# Minibinder design review: a DUF2513 domain-containing protein

The binder covered a mostly helical surface near the C-terminus of a DUF2513 domain-containing protein from Haematobacter missouriensis. There, small residues lay among long, positively charged side chains, beside a leucine-bearing tail. All structures and outcomes here came from computation, not from measurements of binding.

Target sequence: MKERRCEAWTCCDSLALPPSLVSRLRWSETMKKDDECFRQLMFELEAGEDWVHYISLDEGDYASEKRYYHALMLADAGALEVSGKHSDHFRIRDQGYTLLAVMRDANAWGKVKAGAKAAGGYGARALLAAAEAYAVARVKQHLGLPLS

Starting binder: SVEYFDELFDQLESYSPKQAPQTAFEIWIYGLDDDDDDEDFEELADLFEEVADAAEEADEDEDDEERRERFREAFERFREVFLKILERREERQ

Predicted starting complex, target first:
Amino acid sequence: MKERRCEAWTCCDSLALPPSLVSRLRWSETMKKDDECFRQLMFELEAGEDWVHYISLDEGDYASEKRYYHALMLADAGALEVSGKHSDHFRIRDQGYTLLAVMRDANAWGKVKAGAKAAGGYGARALLAAAEAYAVARVKQHLGLPLS
Amino acid sequence: SVEYFDELFDQLESYSPKQAPQTAFEIWIYGLDDDDDDEDFEELADLFEEVADAAEEADEDEDDEERRERFREAFERFREVFLKILERREERQ
């Protein structure tokens, strides 16, 4: 590993520890996906009076950090749209409403979580994919269409 | 009907760890809508999670025959319970 040393003391922070890798690992290891956090966040956004919601990142406040990064995970998955100069304004996209529909029903939500585990765990992308699969199967059932 | 779903399960000839869990999920949702019996749901959910776990393990090492056999066993347990629940509900109708 070649190091790039800056003799100014500020550069030592990036070189004194396993460098930028530590930052990336710490982020991914300290911010676990929490399916109930996703659920509560979607309910709060739906209940809001505005079409666009402000979600700030208050550094040092774990609850704020957890909530903000879960919103970003939902945006990366396509359930929310993120905007604004600081990536802190969110609105629900069409795919997000599919997810909300299953989140409102505990039975549907339980099944969607089981399906997400089969698709790779409780990440926002897997939950959304399972919610879409749930919706398709349910529509076919209600219309009397064959599954295959 | 139970025969329809039994045939759908048979169509999963190789029980591919990558595809079978998603197909089983779709069969579960399609066949057992509006289930009020919490015990049936919990049993199927537990078995489905076993299928998902076993599929992930089998997919990690495709040459591990023991992992593939555990996946097939988990899938067959899910299938047996699903079909028994479906049959019981059809008898009540």

The binder had 93 residues, so every residue numbered above 100 is the target's. Each trial was built on the current lead, initially the starting binder, and compared with it.

## Trial 1: alanine in place of Glu26, lysine in place of Tyr30, tryptophan in place of Phe41

In binder helix 2, Glu26 touched the target's Leu147, while Tyr30 lay against Lys140, Gln141, Leu145 and Leu147, hydrogen-bonding to Gln141 and Leu145. Phe41, in helix 3, met Gly110 and Lys111. The variant was expected to be a far weaker binder and was dropped. No reliable pose emerged. Lysine may have been repelled by Lys140, but any of the substitutions could have been responsible.

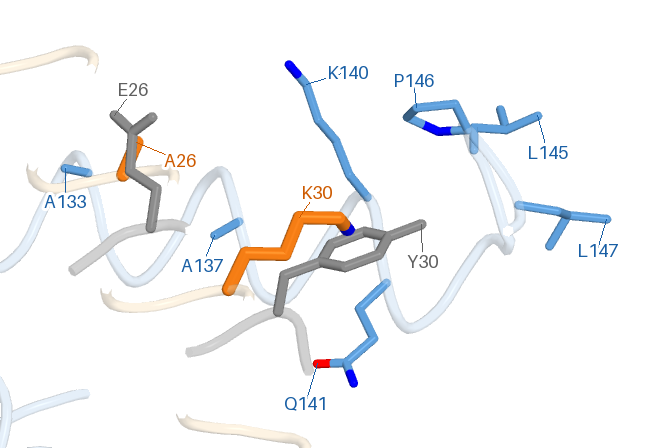
Lysine in place of Tyr30 and alanine in place of Glu26 near Lys140, Gln141 and Leu147, with old side chains gray, new ones orange and target residues blue. Throughout, dashed lines are the polar contacts of just the one model drawn; the description keeps to bonds found in a majority of the models.

## Trial 2: glutamine in place of Thr23, alanine in place of Ile29

Both sat in helix 2. Thr23 had no lasting target contact, whereas Ile29 pressed against Lys111, Tyr134, Ala137 and Arg138. This pair was expected to give a stronger binder and became the current lead. Gln23 stayed clear of the target, and Ala29 kept Tyr134 and a backbone hydrogen bond to Arg138. Phe25 gained Val112 and Ala130 while losing Ala133, suggesting that reduced bulk let the helix settle differently.

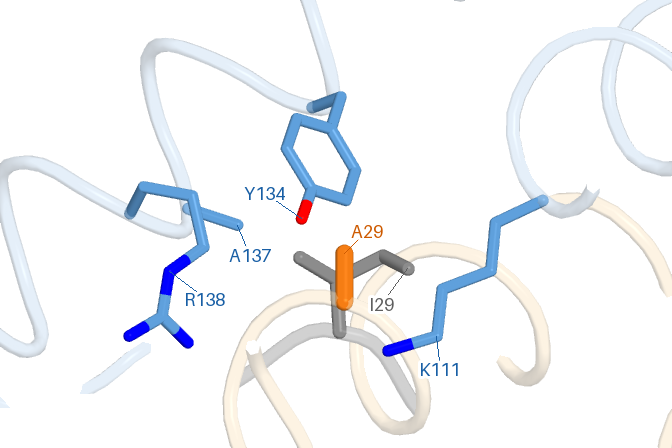
Alanine in place of Ile29, beside Lys111, Tyr134, Ala137 and Arg138.

## Trial 3: methionine in place of Phe25, phenylalanine in place of Glu26

Phe25 nestled among Lys111, Val112, Gly115, Ala130 and Tyr134, and Glu26 touched Leu147. A far weaker binder was expected, so the current lead stood. The model found no convincing pose. Flexible methionine may have filled the ring's space poorly, or Phe26 may have been too bulky.

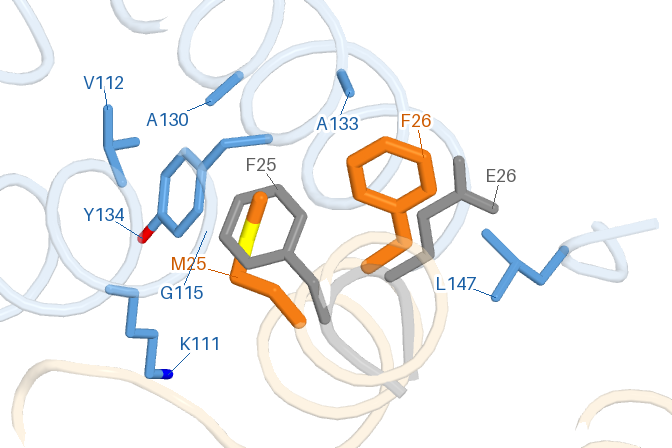
Methionine in place of Phe25 and phenylalanine in place of Glu26, near Val112, Tyr134 and Leu147.

## Trial 4: tryptophan in place of Tyr4, asparagine in place of Phe25

Tyr4, in helix 1, hydrogen-bonded to the Leu147 backbone, and Phe25 occupied its largely nonpolar hollow. The result was expected to be a much weaker binder and was discarded. Its placement was again uncertain. Both trials that removed Phe25 suggested a need for its ring, although neither isolated it.

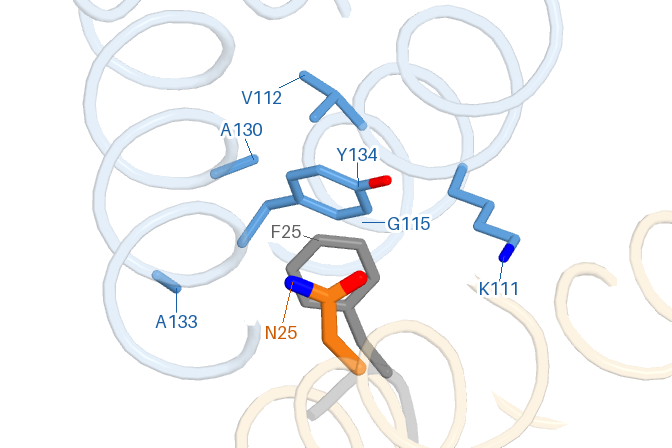
Asparagine in place of Phe25, among Val112, Gly115, Ala130 and Tyr134.

## Trial 5: histidine in place of Asp34, glycine in place of Ala52

Asp34, in the loop after helix 2, sat near the similarly charged Asp105. Ala52, in helix 3, touched Ala118. The changes were expected to make a weaker binder and were not kept. His34 formed a backbone hydrogen bond to Asn107, but Asp35 lost its own, and Gly52 only grazed Ala118. Lost packing and glycine's flexibility may have outweighed any relief from repulsion.

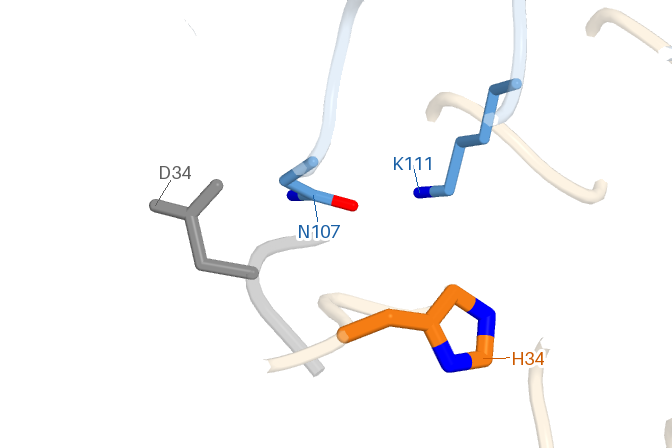
Histidine in place of Asp34 near Asn107 and Lys111, with the old binder overlaid on the new pose.

## Trial 6: tryptophan in place of Phe48, methionine in place of Glu49

In helix 3, Phe48 covered Ala114 and Ala118, and Glu49 formed a salt bridge with Lys117. This variant, too, was expected to be a weaker binder and was set aside. Trp48 hydrogen-bonded to the Ala114 backbone, and Met49 rested on Ala114 and Lys117. Both Trp48 and Ala52 were off Ala118, so the larger ring may have displaced the helix.

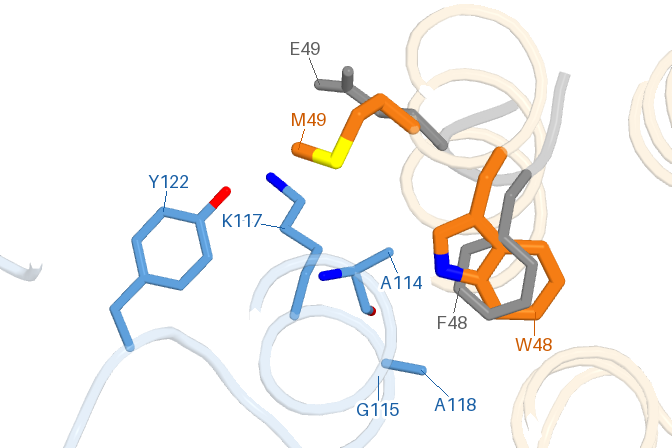
Tryptophan in place of Phe48 and methionine in place of Glu49, facing Ala114, Lys117 and Ala118.

## Trial 7: methionine in place of Leu32, glutamine in place of Glu49

The backbone of loop residue Leu32 hydrogen-bonded to Lys111, while Glu49 paired with Lys117. Expected binding was essentially unchanged, and the current lead remained. Met32 preserved the bond, which needed no particular side chain. Gln49 still lay against Lys117, suggesting that the salt bridge was dispensable.

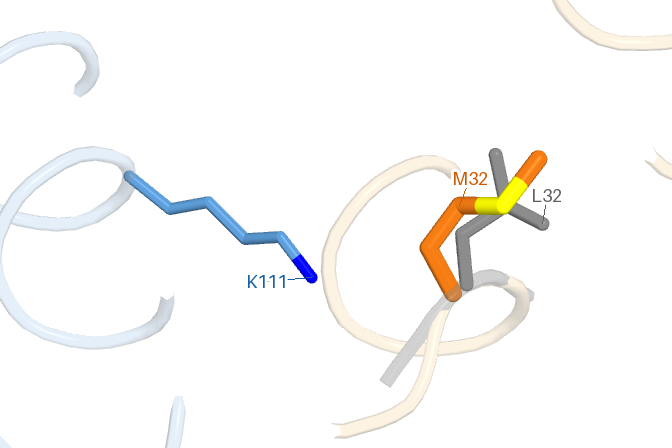
Methionine in place of Leu32, next to Lys111.

## Trial 8: glutamine in place of Leu8, serine in place of Asp35, serine in place of Phe41

Leu8, in helix 1, touched Leu147. Asp35 made a backbone hydrogen bond to Asn107, and Phe41 met Gly110 and Lys111. Together these substitutions were expected to yield a stronger binder, which became the current lead. Gln8 only brushed the tail, Ser35 left the target, and Ser41 touched Asn107. Asp34 and Asp38 gained hydrogen bonds to Asn107, and Asp34 another to Tyr134, though Asp33 lost Arg138. Removing the ring at 41 may have let the loop approach this polar patch.

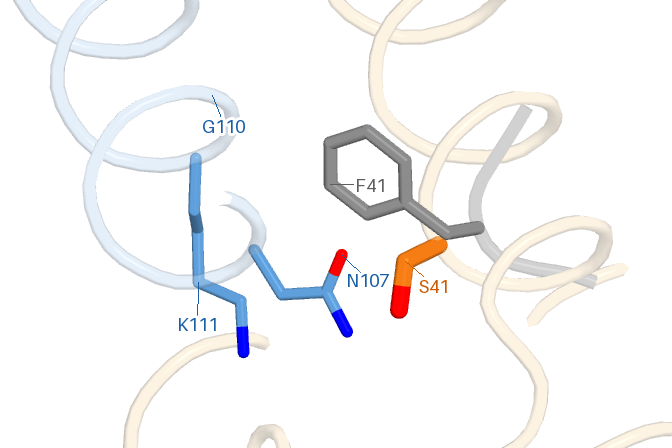
Serine in place of Phe41, beside Asn107, Gly110 and Lys111.

## Trial 9: histidine in place of Leu32, glutamate in place of Asp34, valine in place of Ala45

Leu32 bonded to Lys111, Asp34 bonded to Asn107 and Tyr134, and Ala45 in helix 3 skimmed Gly110 and Ala114. The variant was expected to be about as strong a binder and was not adopted. His32 hydrogen-bonded to Asp105, Lys111, Tyr134 and Arg138, and Val45 reached Gly110. Glu34, however, lost its predecessor's bonds while staying near Asp105, so gains and losses may have cancelled.

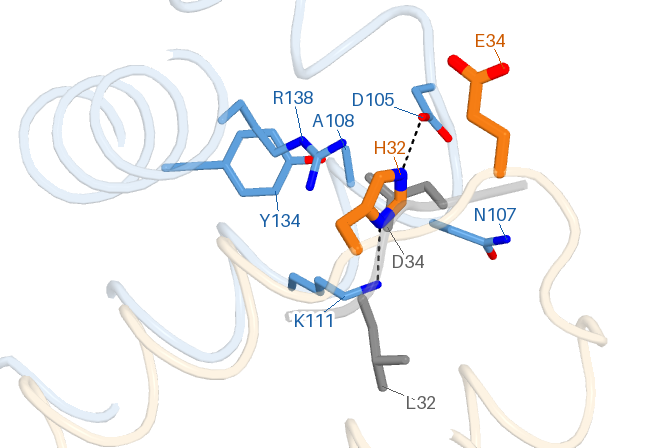
Histidine in place of Leu32 and glutamate in place of Asp34, near Asp105, Asn107, Lys111 and Tyr134.

## Trial 10: serine in place of Asp34, asparagine in place of Asp38, tryptophan in place of Ala45

Loop residues Asp34 and Asp38 both bonded to Asn107, and Ala45 made only glancing contacts. The expectation was a weaker binder, leaving the current lead intact. Ser34 bonded to Asp105 and Asn107 but not Tyr134, Asn38 scarcely reached Asn107, and Trp45 spread over Asn107, Gly110 and Lys111. The extra packing apparently did not repay the lost hydrogen bonds.

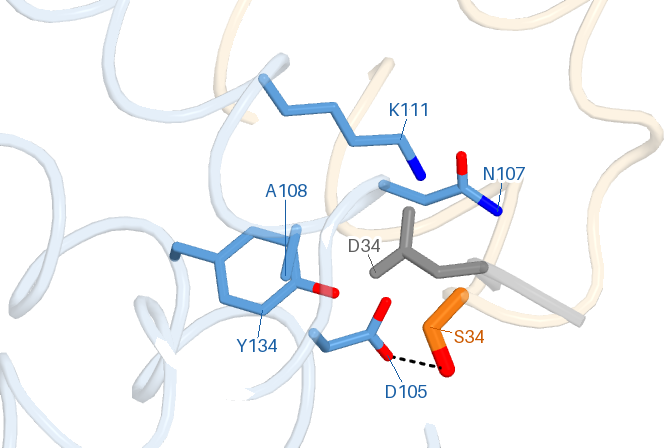
Serine in place of Asp34, near Asp105, Asn107 and Tyr134.

## Trial 11: glutamine in place of Tyr30, glutamate in place of Asp38

Tyr30 spanned Ala137, Lys140, Gln141 and Leu147 and bonded to the Leu145 backbone, while Asp38 held Asn107. This design was expected to be a far weaker binder and was dropped. Gln30 kept Ala137 and Gln141 but lost the tail, Glu38 had no stable contact, and Tyr4 lost its bond to Leu147. A looser hold on the tail probably contributed.

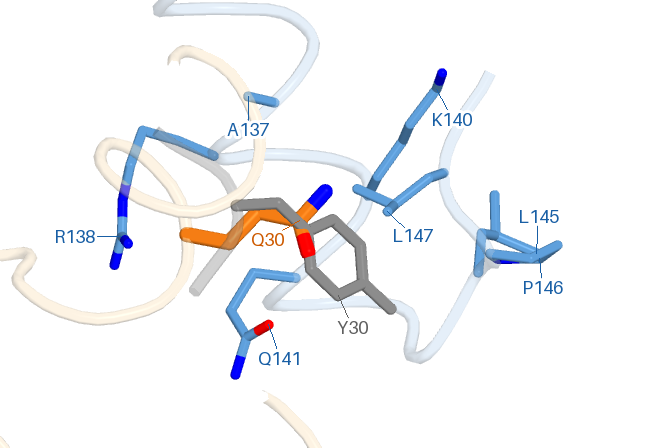
Glutamine in place of Tyr30, near Ala137, Gln141, Leu145 and Leu147.

## Trial 12: tyrosine in place of Phe5, alanine in place of Tyr30

Phe5, in helix 1, had no consistent target contact, and Tyr30 bridged the target's last helix and tail. A much weaker binder was expected, and neither substitution was retained. Tyr5 only grazed Gln141 and Leu147. Ala30 touched both but lost Ala137, Lys140 and Leu145, and Tyr4 again lost its bond. Seemingly, nothing made up for the missing ring.

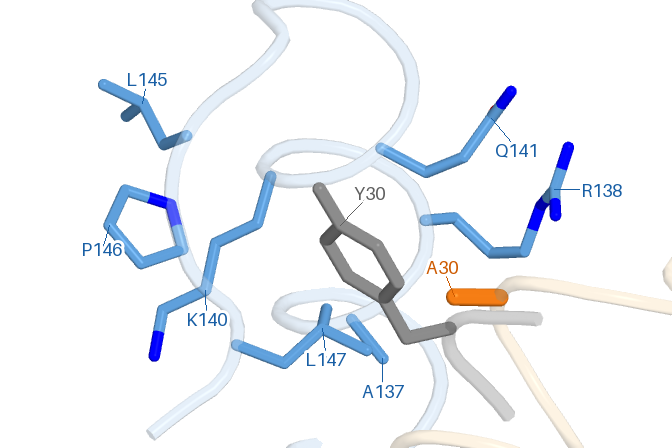
Alanine in place of Tyr30, near Ala137, Gln141 and Leu147.

## Trial 13: lysine in place of Gln22, asparagine in place of Glu49

Gln22, in helix 2, brushed Ala133. Glu49 now lay against Ala114 and Lys117 and hydrogen-bonded to Tyr122. Expected binding hardly moved, so the current lead stayed. Lys22 touched Ala119, and Asn49 kept only Ala114, further suggesting that position 49 did not need its charge.

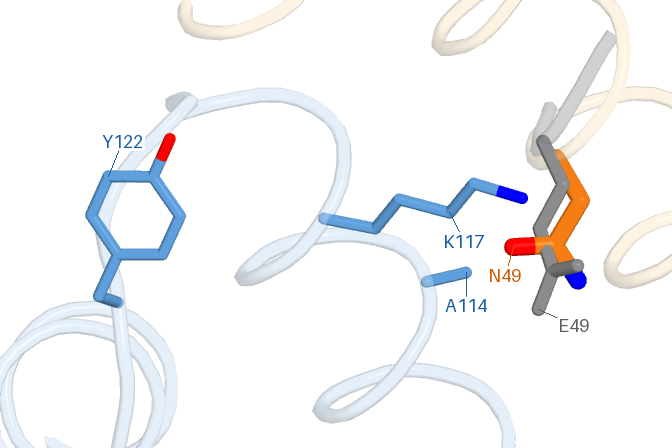
Asparagine in place of Glu49, near Ala114, Lys117 and Tyr122.

## Trial 14: leucine in place of Glu26, alanine in place of Tyr30

Glu26 made only faint contact with Ala137 and Leu147, while Tyr30 still reached from Ala137 to the tail. The pair was expected to produce a stronger binder and became the current lead. Leu26 packed against Ala133, Ala137 and Leu147, and Ala30 against Ala137, Gln141 and Leu147. Tyr4 gained Gln141 and Gly144 and moved its hydrogen bond from Leu147 to Leu145, formerly Tyr30's partner.

Ala30 had also appeared in trial 12, so its value evidently depended on context. Leucine probably suited this nonpolar patch better than glutamate and, with Tyr4, took over the ring's role. The absence of Tyr5 may also have mattered.

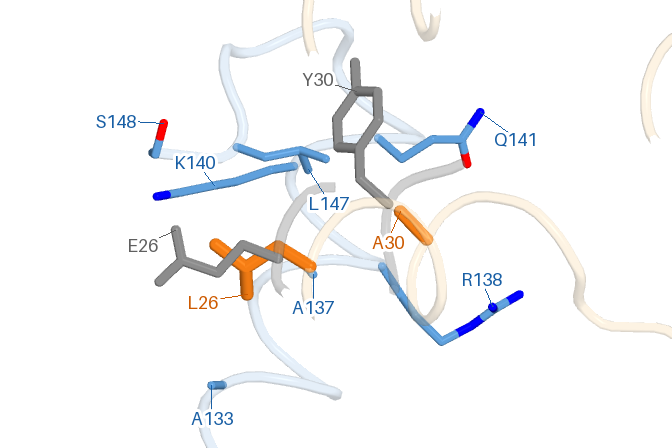
Leucine in place of Glu26 and alanine in place of Tyr30, near Ala133, Ala137, Gln141 and Leu147.

## Trial 15: glutamine in place of Gly31, valine in place of Ile85

Neither Gly31 in helix 2 nor Ile85 in helix 4 had a persistent target contact. The variant was expected to be a far weaker binder and was not kept. Gln31 hydrogen-bonded to Gln141, but Tyr4 lost its packing on Gln141 and Gly144 and its bond to Leu145. The new glutamine may have displaced Tyr4, though Val85, still away from the target, could have altered the binder's fold.

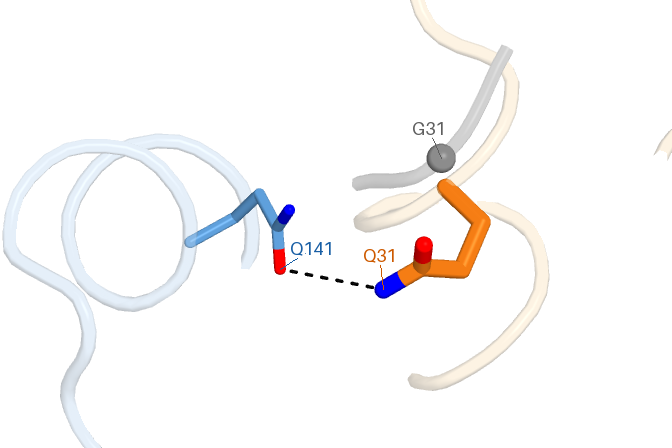
Glutamine in place of Gly31, next to Gln141.

## What the predictions favored

The best design came from trial 14 and carried Gln8, Gln23, Leu26, Ala29, Ala30, Ser35 and Ser41. Its interface was modelled confidently, and it was expected to be a far stronger binder than the starting design.

Final binder: SVEYFDEQFDQLESYSPKQAPQQAFLIWAAGLDDSDDDEDSEELADLFEEVADAAEEADEDEDDEERRERFREAFERFREVFLKILERREERQ

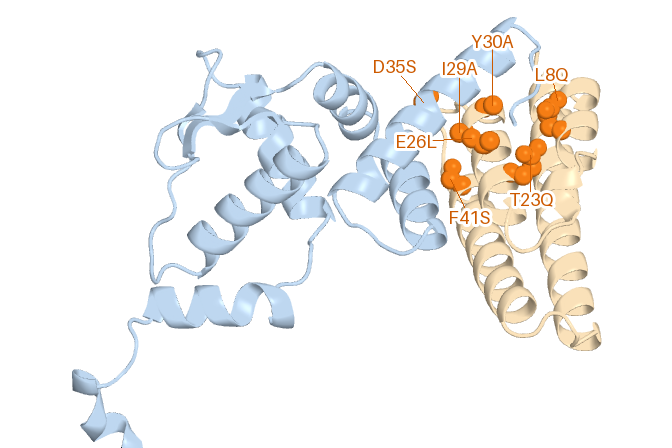
The final complex, with the target pale blue, the binder pale orange and side chains that differ from the start as orange spheres.

Binder helix 2 carried the centre of the interface. The predictions favored an aromatic Phe25 against the target's Val112, Gly115, Ala130 and Tyr134, and a nonpolar Leu26 across Ala133, Ala137 and Leu147. They favored alanine at 29, and at 30 when Leu26 accompanied it. Trp28, never varied, rested on Lys111 and Ala114.

On one flank, Tyr4 and Gln8 hydrogen-bonded to the backbone of the target's tail. On the other, Phe48 and Ala52 covered the small residues around Ala118, while the binder's loop bonded to Asn107, Lys111 and Arg138, with a small Ser41 nearby. Position 49 tolerated neutral polar side chains.

Because substitutions always came in groups, the cautions were inferences. The predictions argued against replacing Phe25, removing Tyr30 without compensating packing, enlarging Gly31, using tryptophan at 45 or 48, or trimming Ala52 to glycine.